# Mutating an antibody Fv against a BrnT family toxin

The surface this antibody Fv covered on its target, a BrnT family toxin from Hyphomicrobiales, had two main parts: a strand with its flanking loops, and a helix leading into the C-terminal tail. Every structure and binding outcome here came from computation, with nothing measured at the bench.

Target sequence: MYFEWDEHKRLRNLEIHLIDFEDAARVFDAPYLKMRSDRGEETRFVAIGVLKGIEIAVVYTERQEACRIISARRARVNERTEYHEALKGSASERPD

Starting Fv: VH: QVQLVQSGAEVKKPGSSVKVSCKASGYTFTRRFMNWVRQAPGQGLEWIGQINAYDDKTNYNAKFQGRVTITVDKSTTTAYMELSSLRSEDTAVYFCAGALILNNGVNMLYWGQGTTVTVSS VL: DIQMTQSPSSLSASVGDRVTITCKASQDISKYLAWYQQKPGKAPKFLIYYANIRLWGVPDRFSGSGSGTDFTLTISSLQPEDFATYFCQQNYNTPYTFGQGTKLEIK

Folding the sequences together gives this model.
Amino acid sequence: MYFEWDEHKRLRNLEIHLIDFEDAARVFDAPYLKMRSDRGEETRFVAIGVLKGIEIAVVYTERQEACRIISARRARVNERTEYHEALKGSASERPD
Amino acid sequence: QVQLVQSGAEVKKPGSSVKVSCKASGYTFTRRFMNWVRQAPGQGLEWIGQINAYDDKTNYNAKFQGRVTITVDKSTTTAYMELSSLRSEDTAVYFCAGALILNNGVNMLYWGQGTTVTVSS
Amino acid sequence: DIQMTQSPSSLSASVGDRVTITCKASQDISKYLAWYQQKPGKAPKFLIYYANIRLWGVPDRFSGSGSGTDFTLTISSLQPEDFATYFCQQNYNTPYTFGQGTKLEIK
Repeated sequence: MYFEWDEHKRLRNLEIHLIDFEDAARVFDAPYLKMRSDRGEETRFVAIGVLKGIEIAVVYTERQEACRIISARRARVNERTEYHEALKGSASERPD
Repeated sequence: QVQLVQSGAEVKKPGSSVKVSCKASGYTFTRRFMNWVRQAPGQGLEWIGQINAYDDKTNYNAKFQGRVTITVDKSTTTAYMELSSLRSEDTAVYFCAGALILNNGVNMLYWGQGTTVTVSS
Repeated sequence: DIQMTQSPSSLSASVGDRVTITCKASQDISKYLAWYQQKPGKAPKFLIYYANIRLWGVPDRFSGSGSGTDFTLTISSLQPEDFATYFCQQNYNTPYTFGQGTKLEIK
């Protein structure tokens, strides 16, 4: 998976959220949850994963051969809950 | 806690239709795919199709040749699978399966208990 | 459509054995491969995704490996609760397709 971004957005994201896009890209190397997060008619995704022990949300779009990172921030409470529930899955036995 | 509860067993005549329901609870319904998978007696698993509850887009296995319709009712968090022009080969257990995208793949993590559909004359 | 072929179709093993199940895809599917366990009369249980990532709570005796066309599920020390049918499934392209299954029986 190849990554790209706007360099000015990378620097601003680092200033605001203290997360470098280059580091945020490592979320895709570990377990992550992908969700749709469209903005208007633009198809967008959010990847929820862990970076250096902290759950983060990476907002991105897909291009033919690249993941274009738009922003990276700490995951919200509900996003962290969804991430951990997804990784738990249906591992618990449940009689029907 | 995620639960998928399906409607009860059905016995159908050839040529008729069946509509199976799958009530979901314990997760955000509009952020999930609902898949339908069947298993004939003593056989493996066969994917029928899916609906993305985010945008209502469907994708069907071409094998079912337009005989299947998958829908959602977001107000009741219930998915439906309707299969028409039934034949004896459609005798199977039909499962709904809730799916998430993990590492860029659609993964069927949560499964209903199954609904037995028997097609006989 | 992408065909998934499992081997063996069945095997007999004893508690404590190491068992290996293979799965071959008819084309390159990268790592878009999942493994399921199914016991009689029950729905499939999701175990492994992206070829080698265990769902949380799946015992560490289960491991997956492979990329491209050749994939393996290994159970390092078989337990009584592991006797079941195992399916691989590709989620690279629709229609999503399953292997025919491998029935693991008590010897």

Binder residues are marked HC (heavy chain) or LC (light chain), and numbering runs sequentially along each chain rather than following an antibody scheme. In the starting model, CDR-H3 lay along target residues A30 to K34, CDR-H2 faced target R36, CDR-H1 met target E82, and CDR-L2 covered the end of the helix. Each candidate was made from, and compared with, the baseline, meaning the best design up to that point.

## Candidate 1: HC L102T and LC L55V

HC L102 in CDR-H3 rested against target L33, while LC L55 in CDR-L2 covered target L87, K88 and G89. As a result of these mutations, predicted affinity fell sharply. The candidate could not be placed reliably on the target. Shortening both leucines may have weakened hydrophobic packing, but neither change was tested alone.

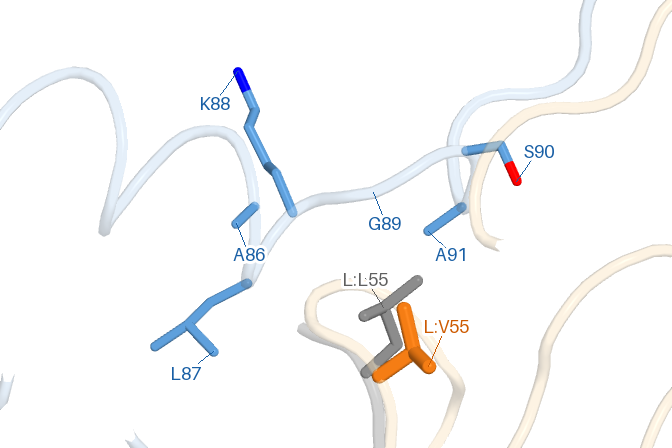
LC L55V laid onto the earlier design's pose beside target A86 to A91, with the old side chain gray, the new one orange and target residues blue. The close-ups each come from a single predicted structure, whose polar contacts are dashed; the text counts only contacts that most of the models share.

## Candidate 2: HC L109N

HC L109 in CDR-H3 lay against target A86, near the end of the helix. For the HC L109N variant, predicted binding improved, and it became the baseline.

The asparagine hydrogen-bonded to the backbone of target A86. HC Y110 traded its contact with target G89 for a hydrogen bond to the backbone of target E85, and LC Y49 settled against target L87. Helix ends often expose unpaired backbone groups, which may explain why an amide suited this spot.

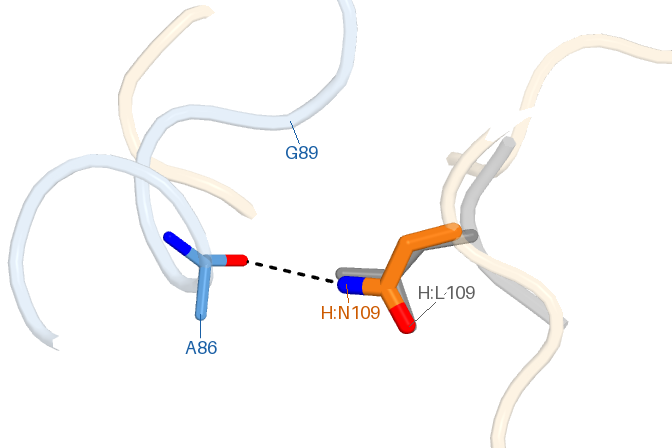
HC L109N with target A86 and G89.

## Candidate 3: HC I101Y

HC I101 in CDR-H3 packed against target K34 and shared a backbone hydrogen bond with it. Introducing tyrosine was predicted to lower binding greatly, so isoleucine stayed. The tyrosine kept the same contacts, which therefore did not explain the loss. Its bulky ring may have been hard for the loop to accommodate.

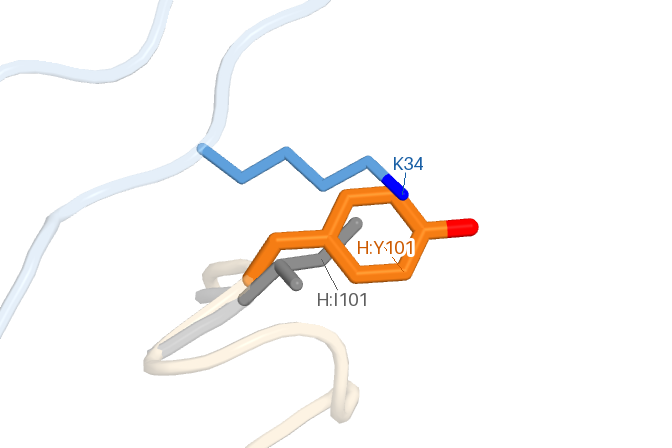
HC I101Y with target K34.

## Candidate 4: HC D55N

HC D55 in CDR-H2 formed a salt bridge with target R36. Between HC D55N and the baseline, the predicted advantage went to the baseline by a wide margin.

The asparagine only grazed target R36, and HC Y54 lost its packing there, although the HC N104 backbone regained a hydrogen bond to target Y32. Asparagine resembles aspartate in shape but is neutral, so the likely cost was leaving the arginine without a charged partner.

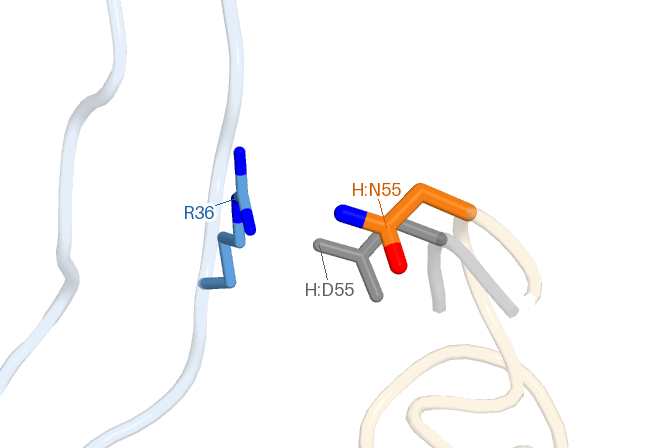
HC D55N with target R36.

## Candidate 5: LC Y49R

The framework residue LC Y49 leaned on target L87. With arginine in its place, computed affinity dropped steeply, and the mutation was discarded. No dependable bound arrangement emerged. A positive charge may have been poorly tolerated beside the target's hydrophobic leucine.

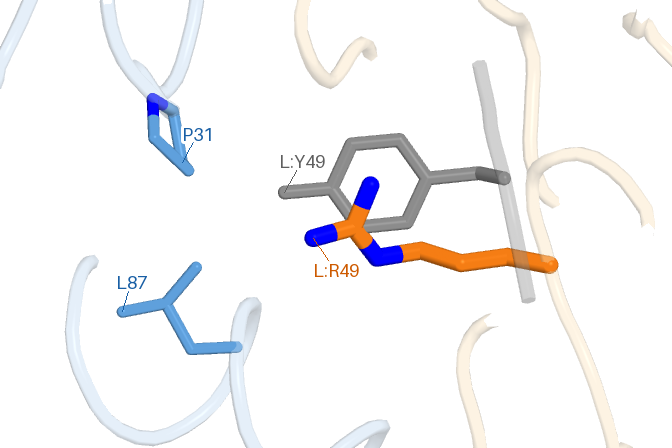
LC Y49R with target P31 and L87.

## Candidate 6: HC N103M and HC N104G

In CDR-H3, HC N103 hydrogen-bonded to the backbone of target A30 and Y32 and packed against target P31 and Y32. HC N104 hydrogen-bonded to target K34. For this double mutant, modelled binding deteriorated severely, and both asparagines were retained.

The complex became too uncertain to read. Methionine cannot reproduce an amide's hydrogen bonds, and glycine makes a loop more flexible, so either could have contributed.

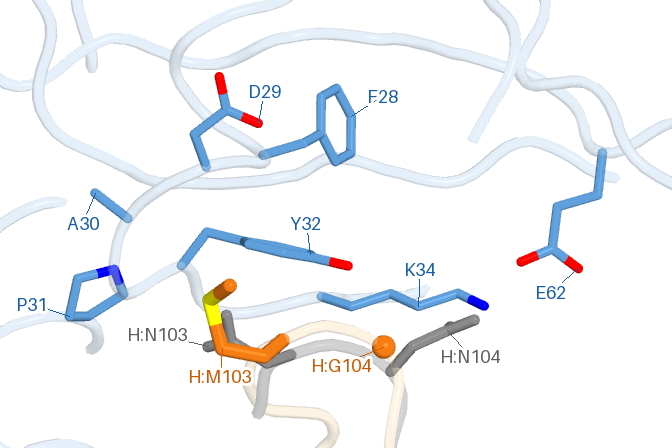
HC N103M and HC N104G with target F28 to Y32, K34 and E62.

## Candidate 7: HC N52D

HC N52 in CDR-H2 made only glancing contact with target R36. Introducing aspartate raised predicted binding, and the mutation was carried forward. HC D52 formed a salt bridge with target R36, joining HC D55. Arginine spreads its charge over a broad group that can engage several carboxylates, which probably made this nearly shape-preserving change useful.

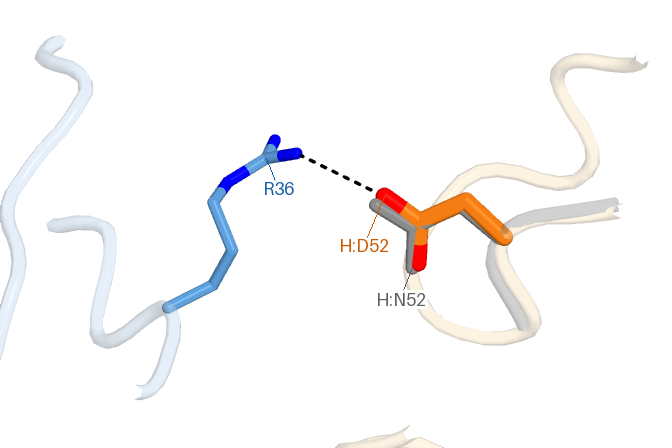
HC N52D with target R36.

## Candidate 8: HC N107Q

HC N107 in CDR-H3 had no persistent contact with the target. Comparing HC N107Q with the baseline gave a tie in predicted binding, and the baseline stood. The glutamine found no steady partner either, consistent with a position outside the interface.

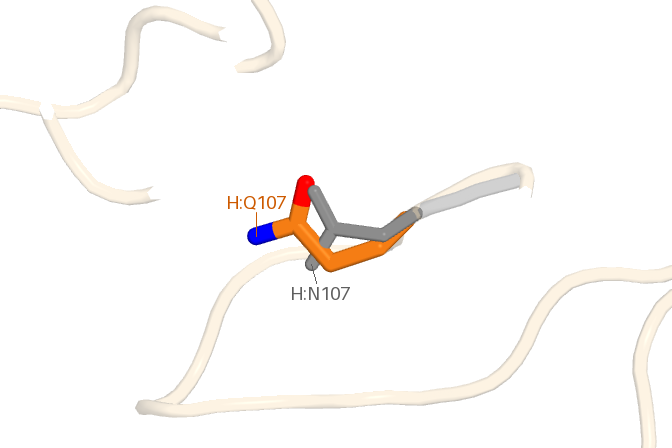
HC N107Q, with no target residue close enough to be drawn.

## Candidate 9: HC R32M and HC N107Q

HC R32 in CDR-H1 had begun with a salt bridge to target E82 but by now only brushed it, while HC N107 remained unengaged. As a result of the pair of mutations, predicted affinity increased, and both entered the baseline.

Neither new side chain held a steady target contact. Instead, HC Y27 gained packing against target E82 and E85, and HC R31 against target E82. Because HC N107Q alone had been neutral, HC R32M was the likelier cause, perhaps by letting its neighbours settle onto the helix.

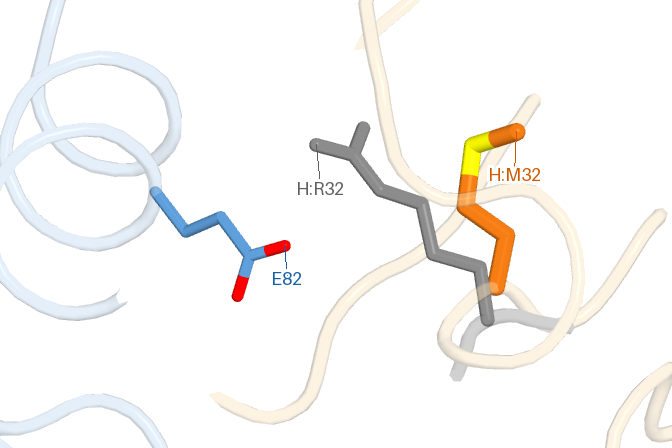
HC R32M with target E82.

## Candidate 10: HC D55G and HC N109I

HC D55 was salt-bridged to target R36, and HC N109 hydrogen-bonded to the backbone of target A86. For this variant, binding was expected to persist about unchanged, and the baseline was kept.

The glycine made no lasting contact, HC Y54 lost its hold on target D38, and LC K45 left target S90. Meanwhile, the isoleucine packed against target A86 and G89, and HC Y110 against target G89. The new packing may have offset the losses. HC D52, absent in candidate 4, may also have made HC D55 easier to spare.

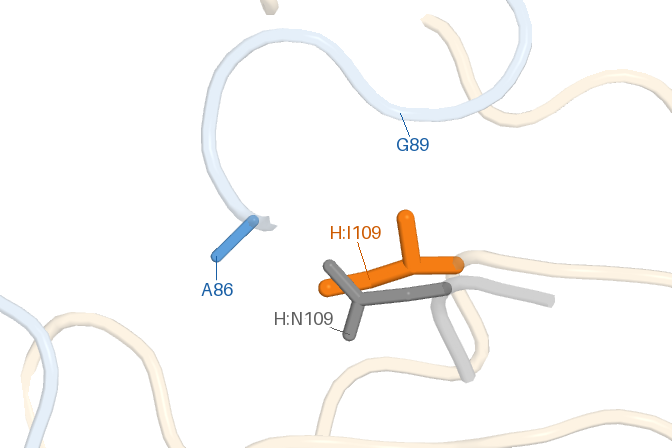
HC N109I with target A86 and G89.

## Candidate 11: HC I101T

HC I101 still held target K34 through packing and a backbone hydrogen bond. Introducing threonine left predicted binding essentially intact, and the baseline did not change.

Those interactions survived, while HC V2 gained contact with target E85 and LC K45 lost contact with target S90. Threonine, unlike tyrosine, shares isoleucine's compact, beta-branched shape, which suggested that shape mattered more here than hydrophobicity.

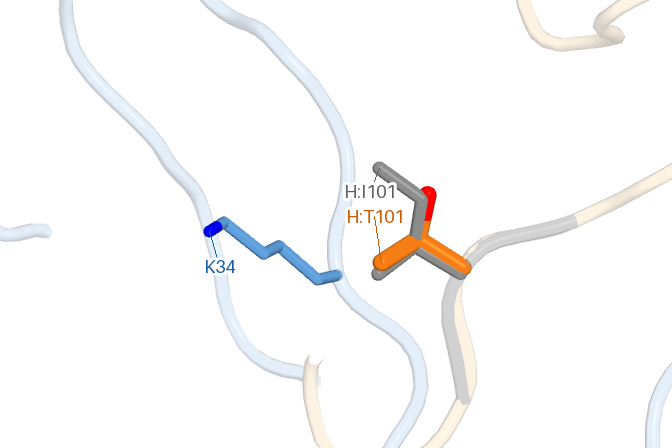
HC I101T with target K34.

## Candidate 12: HC N103Y

HC N103 nestled against target P31 and Y32, hydrogen-bonding to the backbone of target A30 and Y32. Set against HC N103Y, the baseline held a large advantage in predicted binding and was retained.

The variant had no trustworthy placement. Together with candidate 6, this single mutation suggested that the target loop needed a small polar group matched to its backbone.

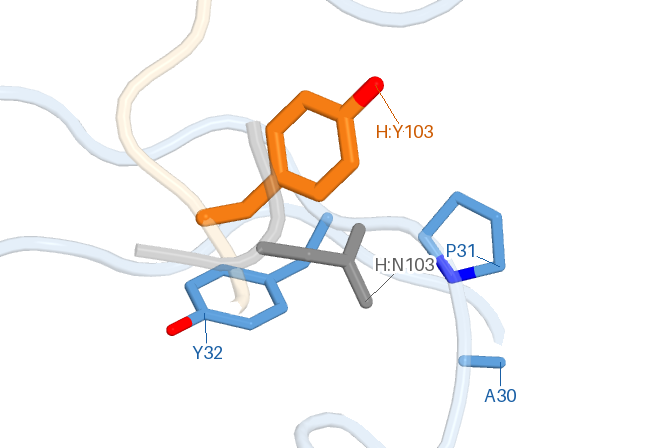
HC N103Y with target A30, P31 and Y32.

## Candidate 13: HC D52N and HC I101V

HC D52 paired with the charge of target R36, and HC I101 lay along target K34. With both mutated, computed affinity decreased greatly, and neither change was kept.

The model settled on no reliable complex. Undoing candidate 7's salt bridge plausibly contributed, but valine was never tested alone, so its share remained unknown.

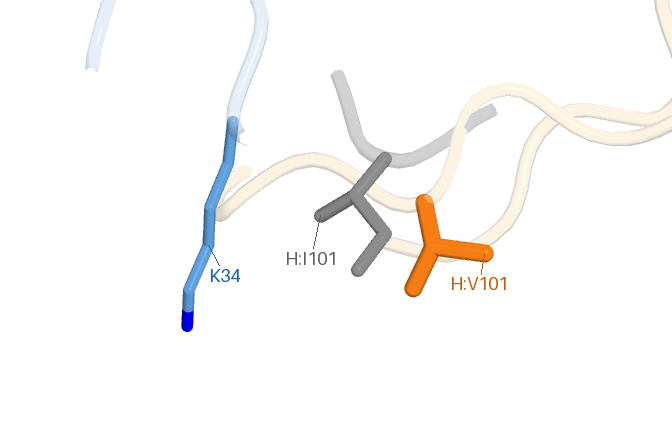
HC I101V laid onto the earlier design's pose, with target K34.

## Candidate 14: LC Y49L

LC Y49 sat against target L87 in the baseline. For the leucine variant, predicted binding stayed about the same, and tyrosine remained.

Leucine scarcely reached target L87, and HC Y54 lost its hydrogen bond to the backbone of target D38. Close packing by the ring thus seemed dispensable, so arginine's effect in candidate 5 more likely came from its charge or length.

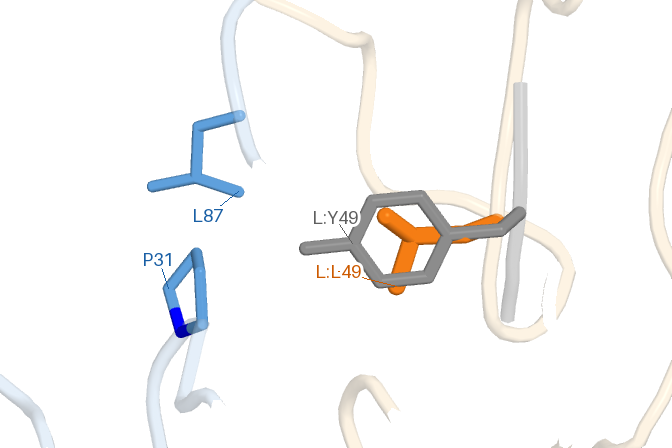
LC Y49L with target P31 and L87.

## Candidate 15: HC N103E and LC W56L

HC N103 engaged target A30 to Y32. LC W56 in CDR-L2 packed against target H84 and L87, with backbone hydrogen bonds to target L87 and G89. Introducing both mutations was predicted to lower binding drastically, and the baseline stayed.

No convincing binding geometry was found. Glutamate's side chain cannot donate hydrogen bonds as asparagine's does, and leucine offers less surface than tryptophan, but these possible costs could not be separated.

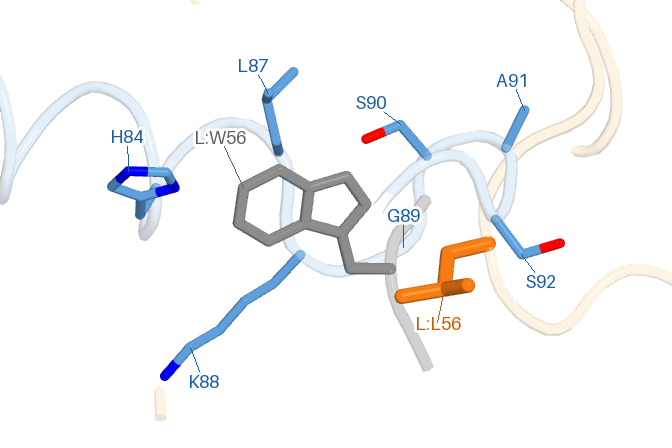
LC W56L with target H84 and L87 to S92.

## Candidate 16: HC R31S and HC N109Q

HC R31 in CDR-H1 packed against target M35 and E82 and formed a salt bridge with the latter. HC N109 hydrogen-bonded to the backbone of target A86. In predicted binding, the advantage went to the baseline, so both mutations were dropped.

Serine only skimmed target M35 and E82, as glutamine did target A86 and S90. LC K45 and LC Y49 also lost their packing against target S90 and L87, respectively. Serine probably lacked the reach and charge, and glutamine may have misplaced its amide, though neither was isolated.

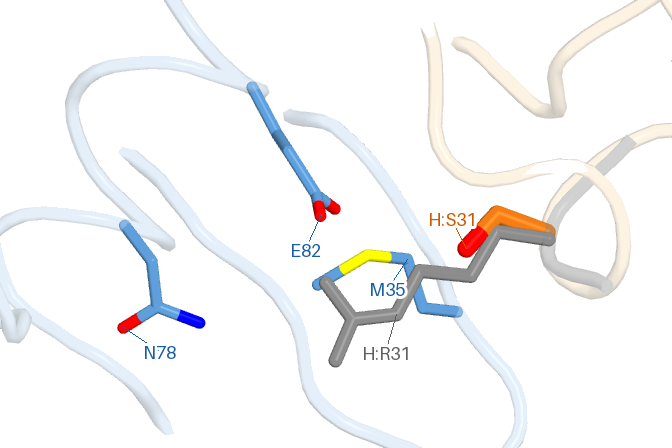
HC R31S with target M35, N78 and E82.

## The final design: HC R32M, N52D, N107Q and L109N

Candidate 9 was the best design overall, with predicted binding far better than the start and a confidently modelled interface. Its light chain was unchanged.

Final Fv: VH: QVQLVQSGAEVKKPGSSVKVSCKASGYTFTRMFMNWVRQAPGQGLEWIGQIDAYDDKTNYNAKFQGRVTITVDKSTTTAYMELSSLRSEDTAVYFCAGALILNNGVQMNYWGQGTTVTVSS VL: DIQMTQSPSSLSASVGDRVTITCKASQDISKYLAWYQQKPGKAPKFLIYYANIRLWGVPDRFSGSGSGTDFTLTISSLQPEDFATYFCQQNYNTPYTFGQGTKLEIK

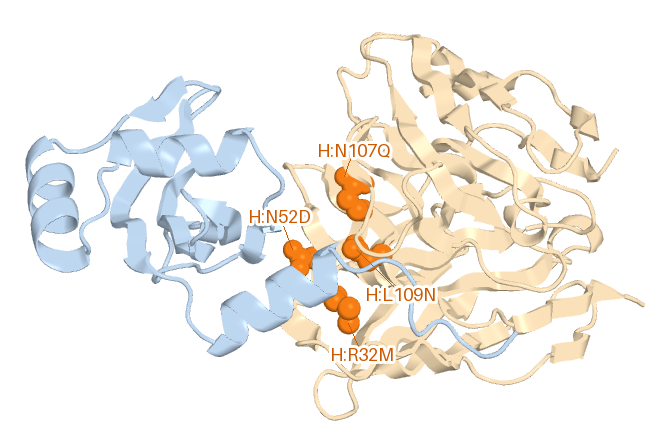
The whole final complex, with the target pale blue, the binder pale orange and the side chains that differ from the start as orange spheres.

## What this target wanted from a binder

Along target A30 to K34, the predictions favored a closely fitted CDR-H3. That meant asparagine at HC 103 to meet the backbone and compact isoleucine or threonine at HC 101. HC L100 and HC L102 supplied hydrophobic packing between target L33 and the helix.

The charged target residues were best served by opposite charges: HC D52 and HC D55 around target R36, and HC R31 at target E82. At neighbouring HC 32, neutral methionine appeared preferable to a loosely engaged arginine.

At the helix end, the predictions favored asparagine over leucine at HC 109, although isoleucine was tolerated alongside HC D55G. LC L55 and LC W56 provided hydrophobic cover around target L87, but were only ever mutated together with other positions. LC 49 accepted tyrosine or leucine.

The changes to avoid, by these predictions, were a bulky ring at HC 101, replacement of HC N103, arginine at LC 49, and leaving target R36 without an acidic partner.